Scientist: A proline stands out in this site, on a target helix that also presents leucine, glutamate and valine side chains to the binder. The target is a bacterial YgjP-like metallopeptidase domain-containing protein, and the design is a 70-residue minibinder.

The target sequence is: MLKVKARRVFVQRMKTRWGRCTPASACIRLNTDLAKKPPECLEYIVVHERGHLLEPTHNERFAALLDLHLPRWQHLRKQLNRLPVRHEGWEF

The starting binder is: HLSAREELREAIAEFRRAFYGKPMTERAILALANALVAAEDSDSPGEMRSIRRNLMRAIREHEEAERRRQ

This is the structural model for those sequences.
């Protein structure tokens, strides 16, 4: 489990991302298009964006955080990139 | 006798079952996301129970909507 505190969660339409973290304000934003994906995809995005409170970039340390807290994250990332919504260039 | 955190986690599991293979509304997304964050981050039993109530409300609304479609 991550030892960070998200202060607010928002839901809004996004064109190029499934989620976004604003570390300075500890806010997490989630794409409304997650409505069309299984709930476990939403869980992955929440863990992913909370991880950016500790590690801002998608580096080896970030991947290690995901491996520890959500071992199936790579499978969920693949599911997330299928229809009905695809976001080009989303590596995580 | 379950703690507020344990009750919240059980409600998350119930949400997963109710929405299996089904789309979520925007309200349901927000309810689940708040529950996931609070289950890890909240130190307030009152906050966790309030979030659980909102999550359970989203589940009941989904189940009612499913019944109307049948």
């Amino acid at each position: 489990m991550l030892k960070v505190k998200a202060r607010r969660v928002f839901v809004q339409r996004m064109k190029t991302r499934w989620g976004r973290c604003t570390p300075a304000s500890a806010c997490i934003r989630l794409n409304t298009d997650l409505a069309k994906k299984p709930p476990e995809c939403l869980e992955y995005i929440v863990v992913h964006e909370r991880g950016h409170l500790l590690e801002p970039t998608h580096n080896e340390r970030f991947a290690a955080l995901l491996d520890l807290h959500l071992p199936r994250w790579q499978h969920l990332r693949k599911q997330l990139n299928r229809l009905p919504v695809r976001h080009e260039g989303w590596e995580f | 006798h379950l703690s507020a955190r344990e009750e919240l986690r059980e409600a998350i599991a119930e949400f997963r079952r109710a929405f299996y293979g089904k789309p979520m509304t925007e309200r349901a997304i927000l309810a689940l996301a708040n529950a996931l964050v609070a289950a890890e981050d909240s130190d307030s039993p009152g906050e966790m129970r309030s979030i659980r109530r909102n999550l359970m409300r989203a589940i009941r609304e989904h189940e009612e909507a499913e019944r109307r479609r049948q």

How do they fit together?

Colleague: The structures, and every change in binding we discuss, come from prediction and not from measurement. That proline is target P39, and F15 on the binder's first helix rests against it, while neighbouring R16 forms a salt bridge with target E43. Binder M24, in a loop, makes a backbone hydrogen bond with target A35. The binder's second helix lays I29, L30, L32, L36 and V37 across a largely hydrophobic surface, and its D41 pairs with target R50.

Scientist: With that as the working design, what does E40→F on the binder's second helix do?

Colleague: It is predicted to be neutral. The glutamate only grazes target M1 and R50, whereas the phenylalanine lies against V47, R50 and H69. Elsewhere, binder D41 gains packing with target R50, and binder D43 gains a salt bridge with target K3. The contacts don't explain why these additions bring no benefit. The working design keeps E40.

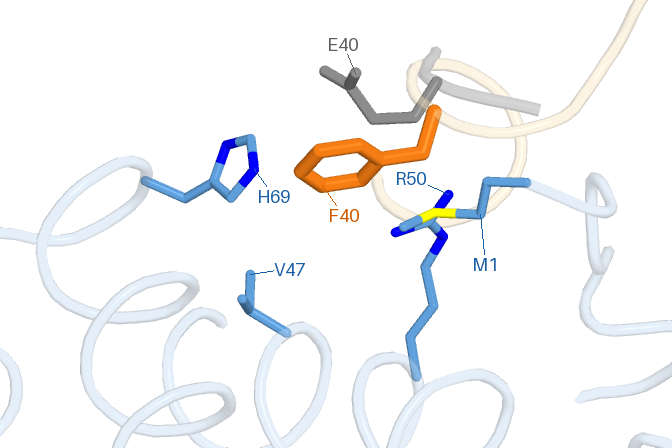
Binder E40→F, with the old side chain in gray, the new one in orange, and target M1, V47, R50 and H69 in blue. Throughout, dashed lines are the polar contacts of just the one model drawn; the discussion ignores those that don't recur across predictions.

Scientist: What about L32→F, on the same helix?

Colleague: That swap is predicted to be beneficial. The leucine sits against target L42, and the phenylalanine keeps that contact while reaching P39 too. Aromatic rings often fit well against proline rings, so the gain plausibly comes from covering more of this nonpolar patch. This mutant becomes the working design.

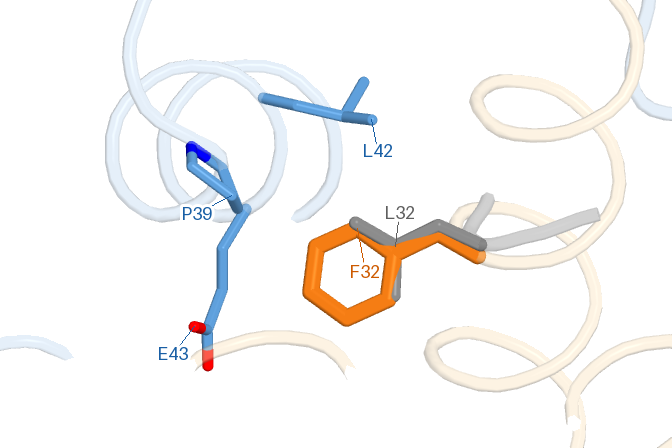
Binder L32→F beside target P39, L42 and E43.

Scientist: And I29→L, a turn earlier?

Colleague: The prediction is neutral. Leucine keeps the isoleucine's contacts with target V11, T32, A35 and L42, and adds L34. Binder P23, A33 and V37 gain contacts with target K36, L42 and V9 respectively, while binder L30 loses target V9. The packing seems to be rearranged without being improved, so the swap is not kept.

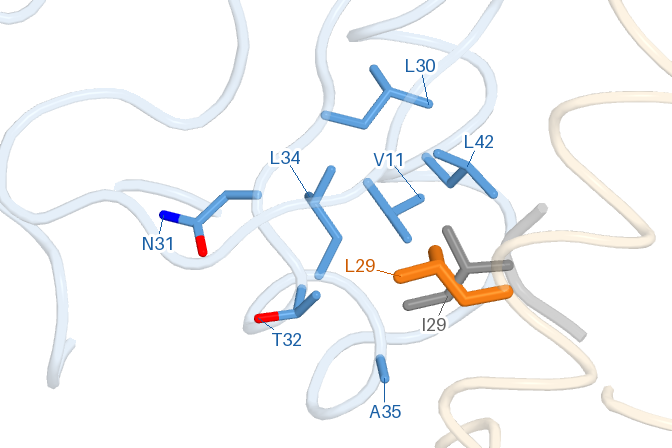
Binder I29→L among target V11, T32, L34, A35 and L42.

Scientist: How does A33→G, in the middle of that helix, fare?

Colleague: It too is predicted to be neutral. Alanine only skims target V9, L30 and V46, and glycine is just as marginal there and at L42. Binder I29 picks up target L30 and binder V37 picks up target V9, while binder M24 loses its packing with target A35. The methyl group apparently contributes little, but removing it gains nothing, and A33 stays.

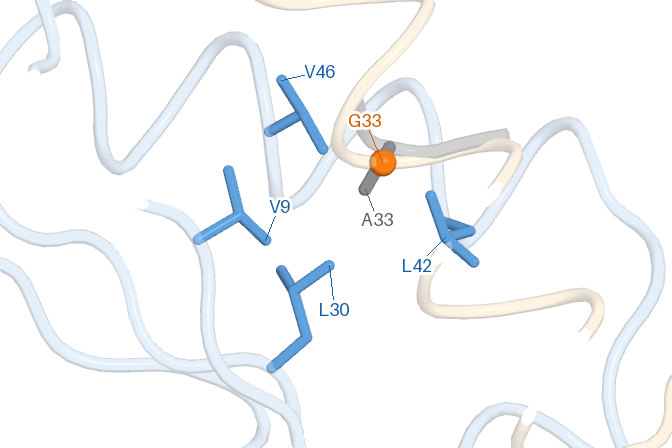
Binder A33→G near target V9, L30, L42 and V46.

Scientist: Over on the binder's first helix, what happens with R16→S?

Colleague: This mutant is predicted to be neutral. The salt bridge with target E43 disappears, the serine just brushes target P39, and binder M24 loses its contact with that proline. The ion pair looks dispensable, perhaps because water competes well for both charges. The working design retains R16.

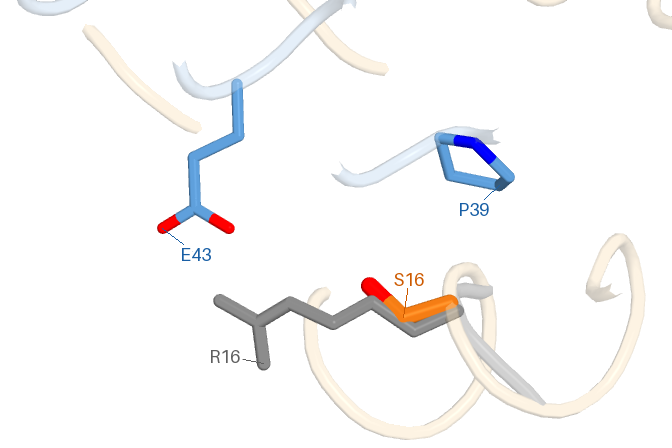
Binder R16→S with target P39 and E43.

Scientist: And F19→T, further along the first helix?

Colleague: That is predicted to be deleterious, so it is dropped. Both side chains make only glancing contact with target P39, which leaves the result unexplained by the interface. The phenylalanine might support the binder's own structure, but that is an inference.

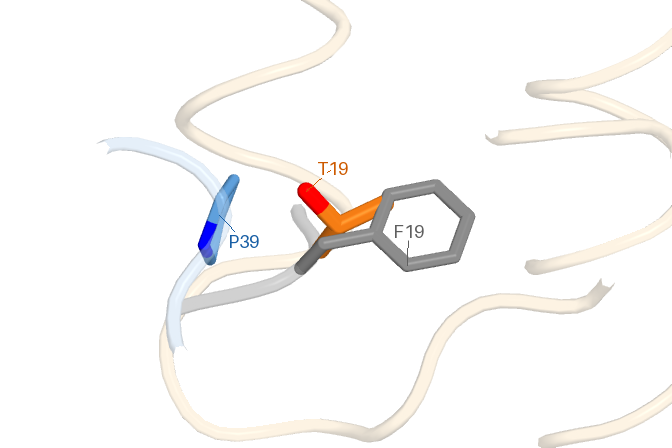
Binder F19→T next to target P39.

Scientist: What does F19→R do at that position?

Colleague: It is also predicted to be deleterious. Arginine actually meets target P39 more fully than phenylalanine does, and binder V37 gains target V9, although binder M24 loses its packing with target A35. Since a small polar residue and a long charged one both fall short, the position may need hydrophobic bulk. F19 remains.

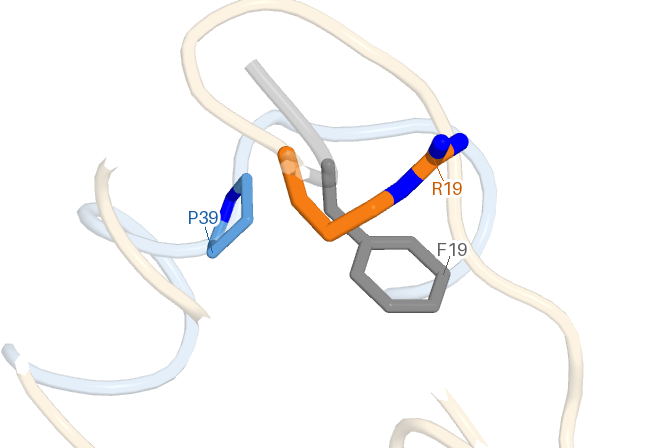
Binder F19→R next to target P39.

Scientist: How about D41→L, at the far end of the second helix?

Colleague: The swap is predicted to be deleterious. Aspartate lies against target K5, hydrogen bonds to the backbone of A6 and forms a salt bridge with R50. Leucine gives all that up for simple packing against R50. This positively charged corner of the target probably favors a carboxylate over a hydrocarbon, and the working design keeps D41.

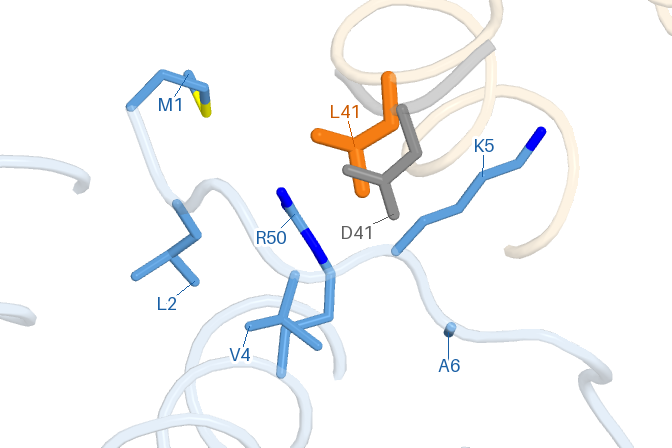
Binder D41→L with nearby target residues including K5, A6 and R50.

Scientist: Back on the first helix, what comes of R16→T?

Colleague: A neutral result is predicted. Threonine trades the salt bridge with target E43 for a packing contact with the target's E40. As with serine, the design seems to tolerate losing the charge, but the swap is not carried forward.

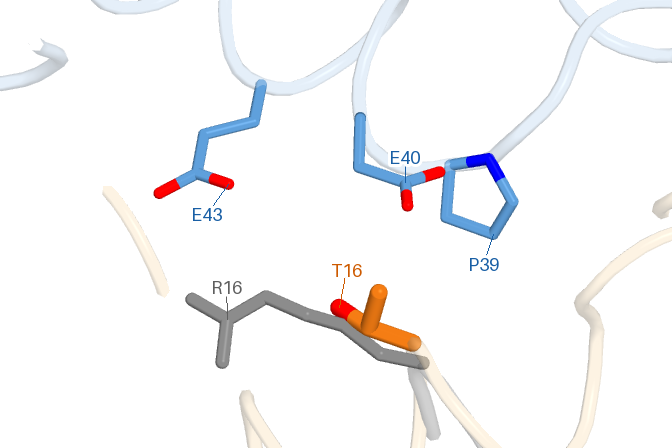
Binder R16→T near target P39, E40 and E43.

Scientist: And next door, F15→L?

Colleague: That one is predicted to be deleterious. Phenylalanine rests on target P39, which the smaller leucine hardly reaches. Binder M24 also loses packing with target A35, and binder L30 with target V9. The phenyl ring may have the shape needed to seat this part of the binder, and it stays.

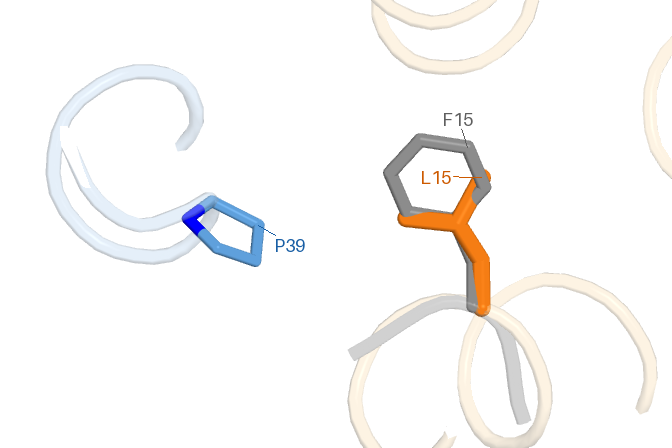
Binder F15→L beside target P39.

Scientist: What is the effect of L36→E, on the second helix?

Colleague: It is predicted to be strongly deleterious. Leucine lies across target E43 and V46. Glutamate loses the valine contact and puts its negative charge close to that of E43. Repulsion between the carboxylates, together with the lost nonpolar packing, is the likely cause. The mutant is set aside.

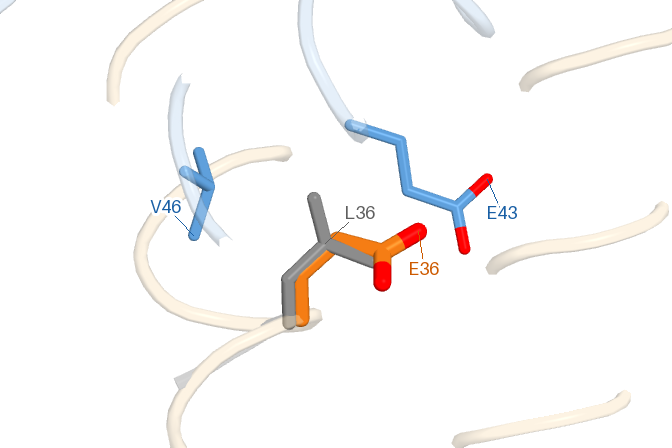
Binder L36→E facing target E43 and V46.

Scientist: And L36→Q?

Colleague: Glutamine is predicted to be neutral. It preserves the leucine's contacts with target E43 and V46 and adds a hydrogen bond to the E43 backbone. It is nearly the size of glutamate but uncharged, which suggests that the trouble with glutamate is its charge more than its polarity. The working design is unchanged.

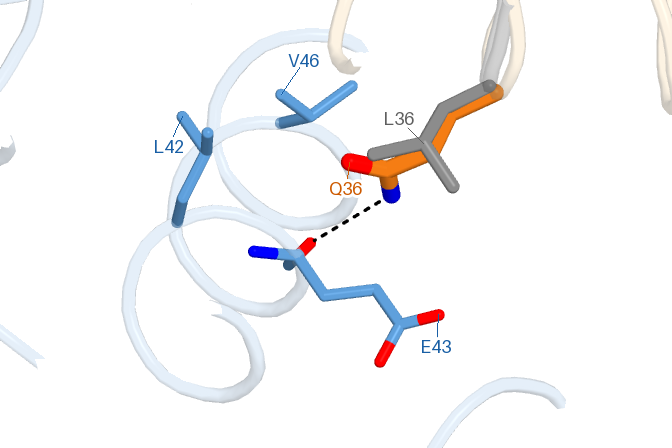
Binder L36→Q with target L42, E43 and V46.

Scientist: What about F32→R, a turn back along that helix?

Colleague: This swap is predicted to be strongly deleterious. Phenylalanine covers target P39 and L42, but with arginine the binder cannot be placed reliably on the target, so there are no new contacts to interpret. Leucine and phenylalanine both fit here, and I infer that the patch resists burying a charge. F32 is retained.

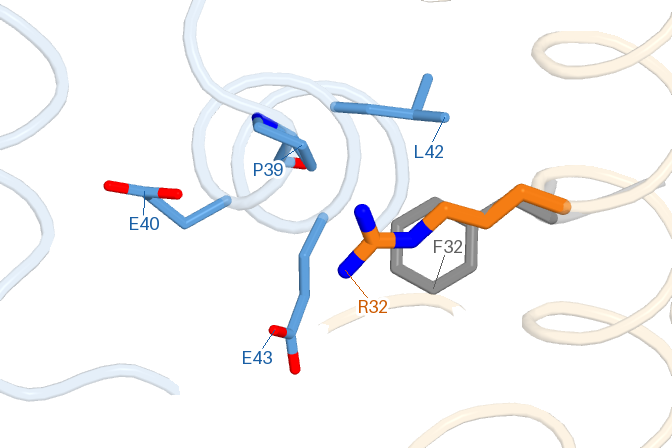
Binder F32→R with target P39, E40, L42 and E43.

Scientist: How does the binder's L30→K, early in the second helix, turn out?

Colleague: It comes out neutral in the prediction. Leucine contacts target V9 and V11 on a strand, and lysine keeps only V11. Its long hydrocarbon stem can probably stand in for part of the leucine while the charged tip stays in water. The working design keeps its leucine.

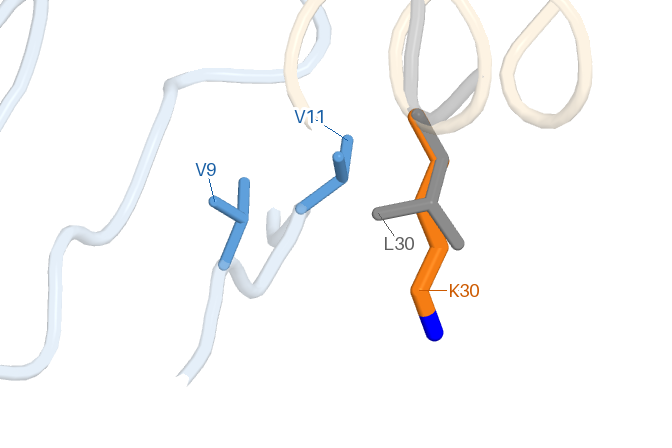
Binder L30→K alongside target V9 and V11.

Scientist: And R16→Q, on the first helix?

Colleague: That mutant is predicted to be deleterious. The salt bridge with target E43 becomes a hydrogen bond, and binder M24 loses target P39. Yet serine loses both the salt bridge and that M24 contact without penalty, so the contacts don't account for this result. R16 stays.

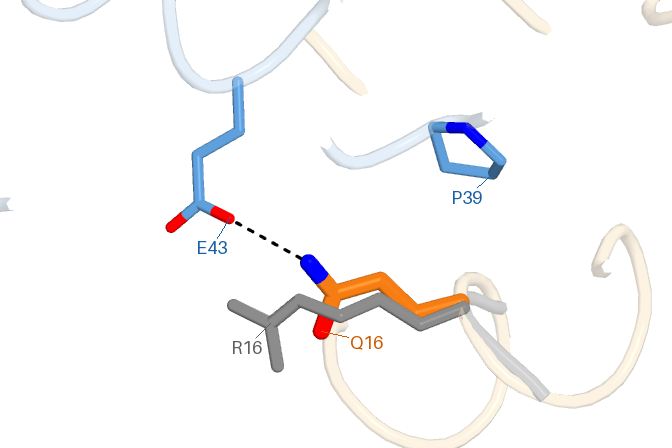
Binder R16→Q near target P39 and E43.

Scientist: What does I29→V do on the second helix?

Colleague: It is predicted to be beneficial. Isoleucine contacts target V11, T32, A35 and L42, while valine keeps just A35 and L42. Leucine touches more of the target and gains nothing, so the extent of contact is a poor guide here. The smaller side chain may let the helix settle more comfortably, though the contacts don't establish that. V29 joins F32 in the working design.

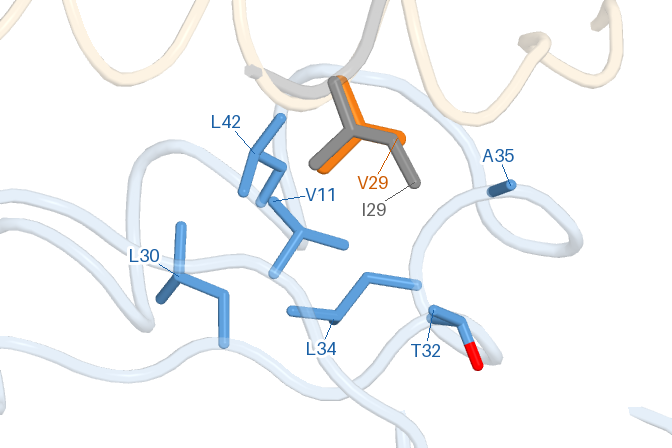
Binder I29→V among target V11, T32, A35 and L42.

Scientist: And F15→W, on the first helix?

Colleague: The prediction is that it is deleterious. Tryptophan rests on target P39 just as phenylalanine does, so no lost contact explains it. With both a smaller and a larger replacement doing worse, the position seems to call for a particular size and shape. F15 is kept.

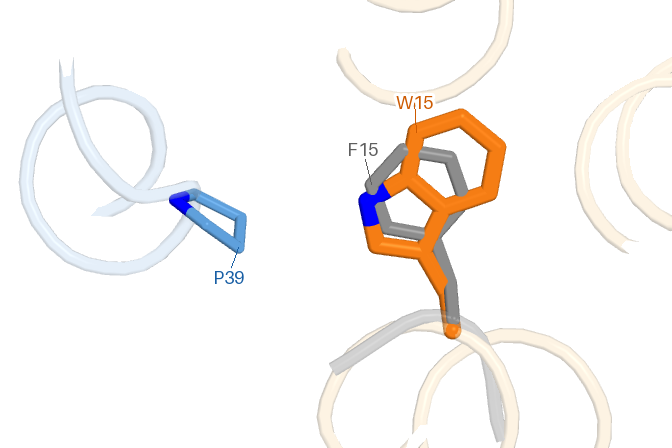
Binder F15→W beside target P39.

Scientist: What about L36→W, on the second helix?

Colleague: That swap is predicted to be strongly beneficial. Tryptophan keeps the leucine's contacts with target E43 and V46, extends to V47 and H69, and hydrogen bonds to E43. The gain comes even though binder F15 and F32 both lose their packing with target P39. An indole offers a broad nonpolar face and a hydrogen bond donor without a negative charge. Glutamine also hydrogen bonds here and is neutral, so the wider packing probably matters more. W36 enters the working design.

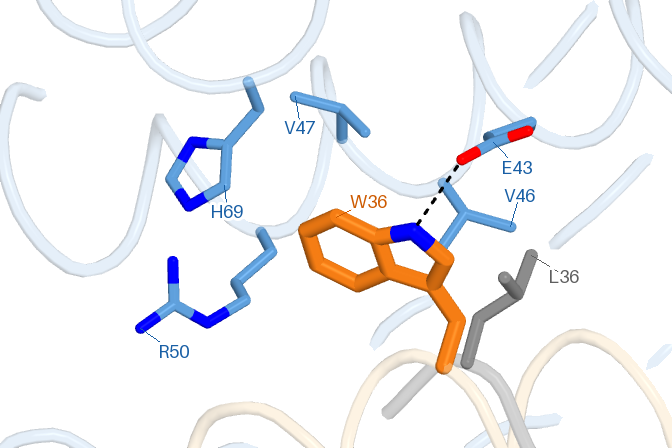
Binder L36→W with target E43, V46, V47, R50 and H69.

Scientist: Which design is best overall?

Colleague: The one carrying I29→V/L32→F/L36→W. It is predicted to bind far better than the starting design, and its interface is modelled with confidence.

Its sequence is: HLSAREELREAIAEFRRAFYGKPMTERAVLAFANAWVAAEDSDSPGEMRSIRRNLMRAIREHEEAERRRQ

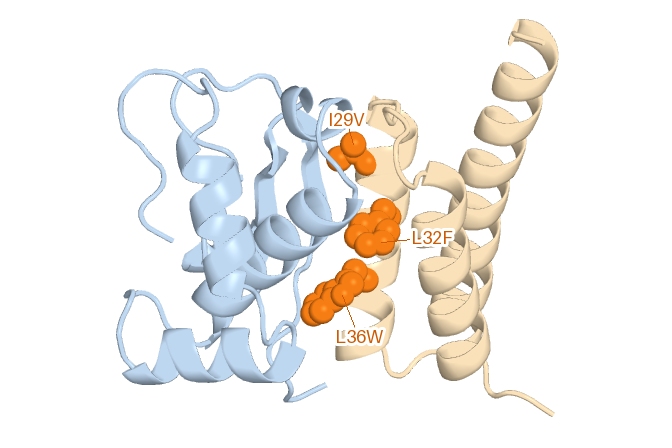
The whole final complex, with the target in pale blue, the binder in pale orange, and the side chains of I29→V/L32→F/L36→W as orange spheres.

Scientist: So what does this target want from a binder?

Colleague: The predictions favor an interface carried mainly by the binder's second helix. At position 36 they favor tryptophan, spanning target E43, V46, V47 and H69. At 32 they favor phenylalanine, which in the final complex lies against target L42 and E43, and at 29 a compact valine against target A35 and L42. Position 41 does better with an aspartate paired with target R50 than with leucine.

Around that core, binder M24 holds its backbone hydrogen bond to target A35, binder E26 meets target T32, and binder E40 hydrogen bonds to target H69, though no swap isolates the value of those contacts. Phenylalanine is preferred at binder positions 15 and 19 despite their modest contact with the target. Positions 30, 33 and 40 tolerate the swaps tried, and 16 accepts serine or threonine but not glutamine.

Above all, the predictions disfavor misplaced charge: an acid at binder position 36, next to target E43, or an arginine at 32, over the nonpolar patch around target L42.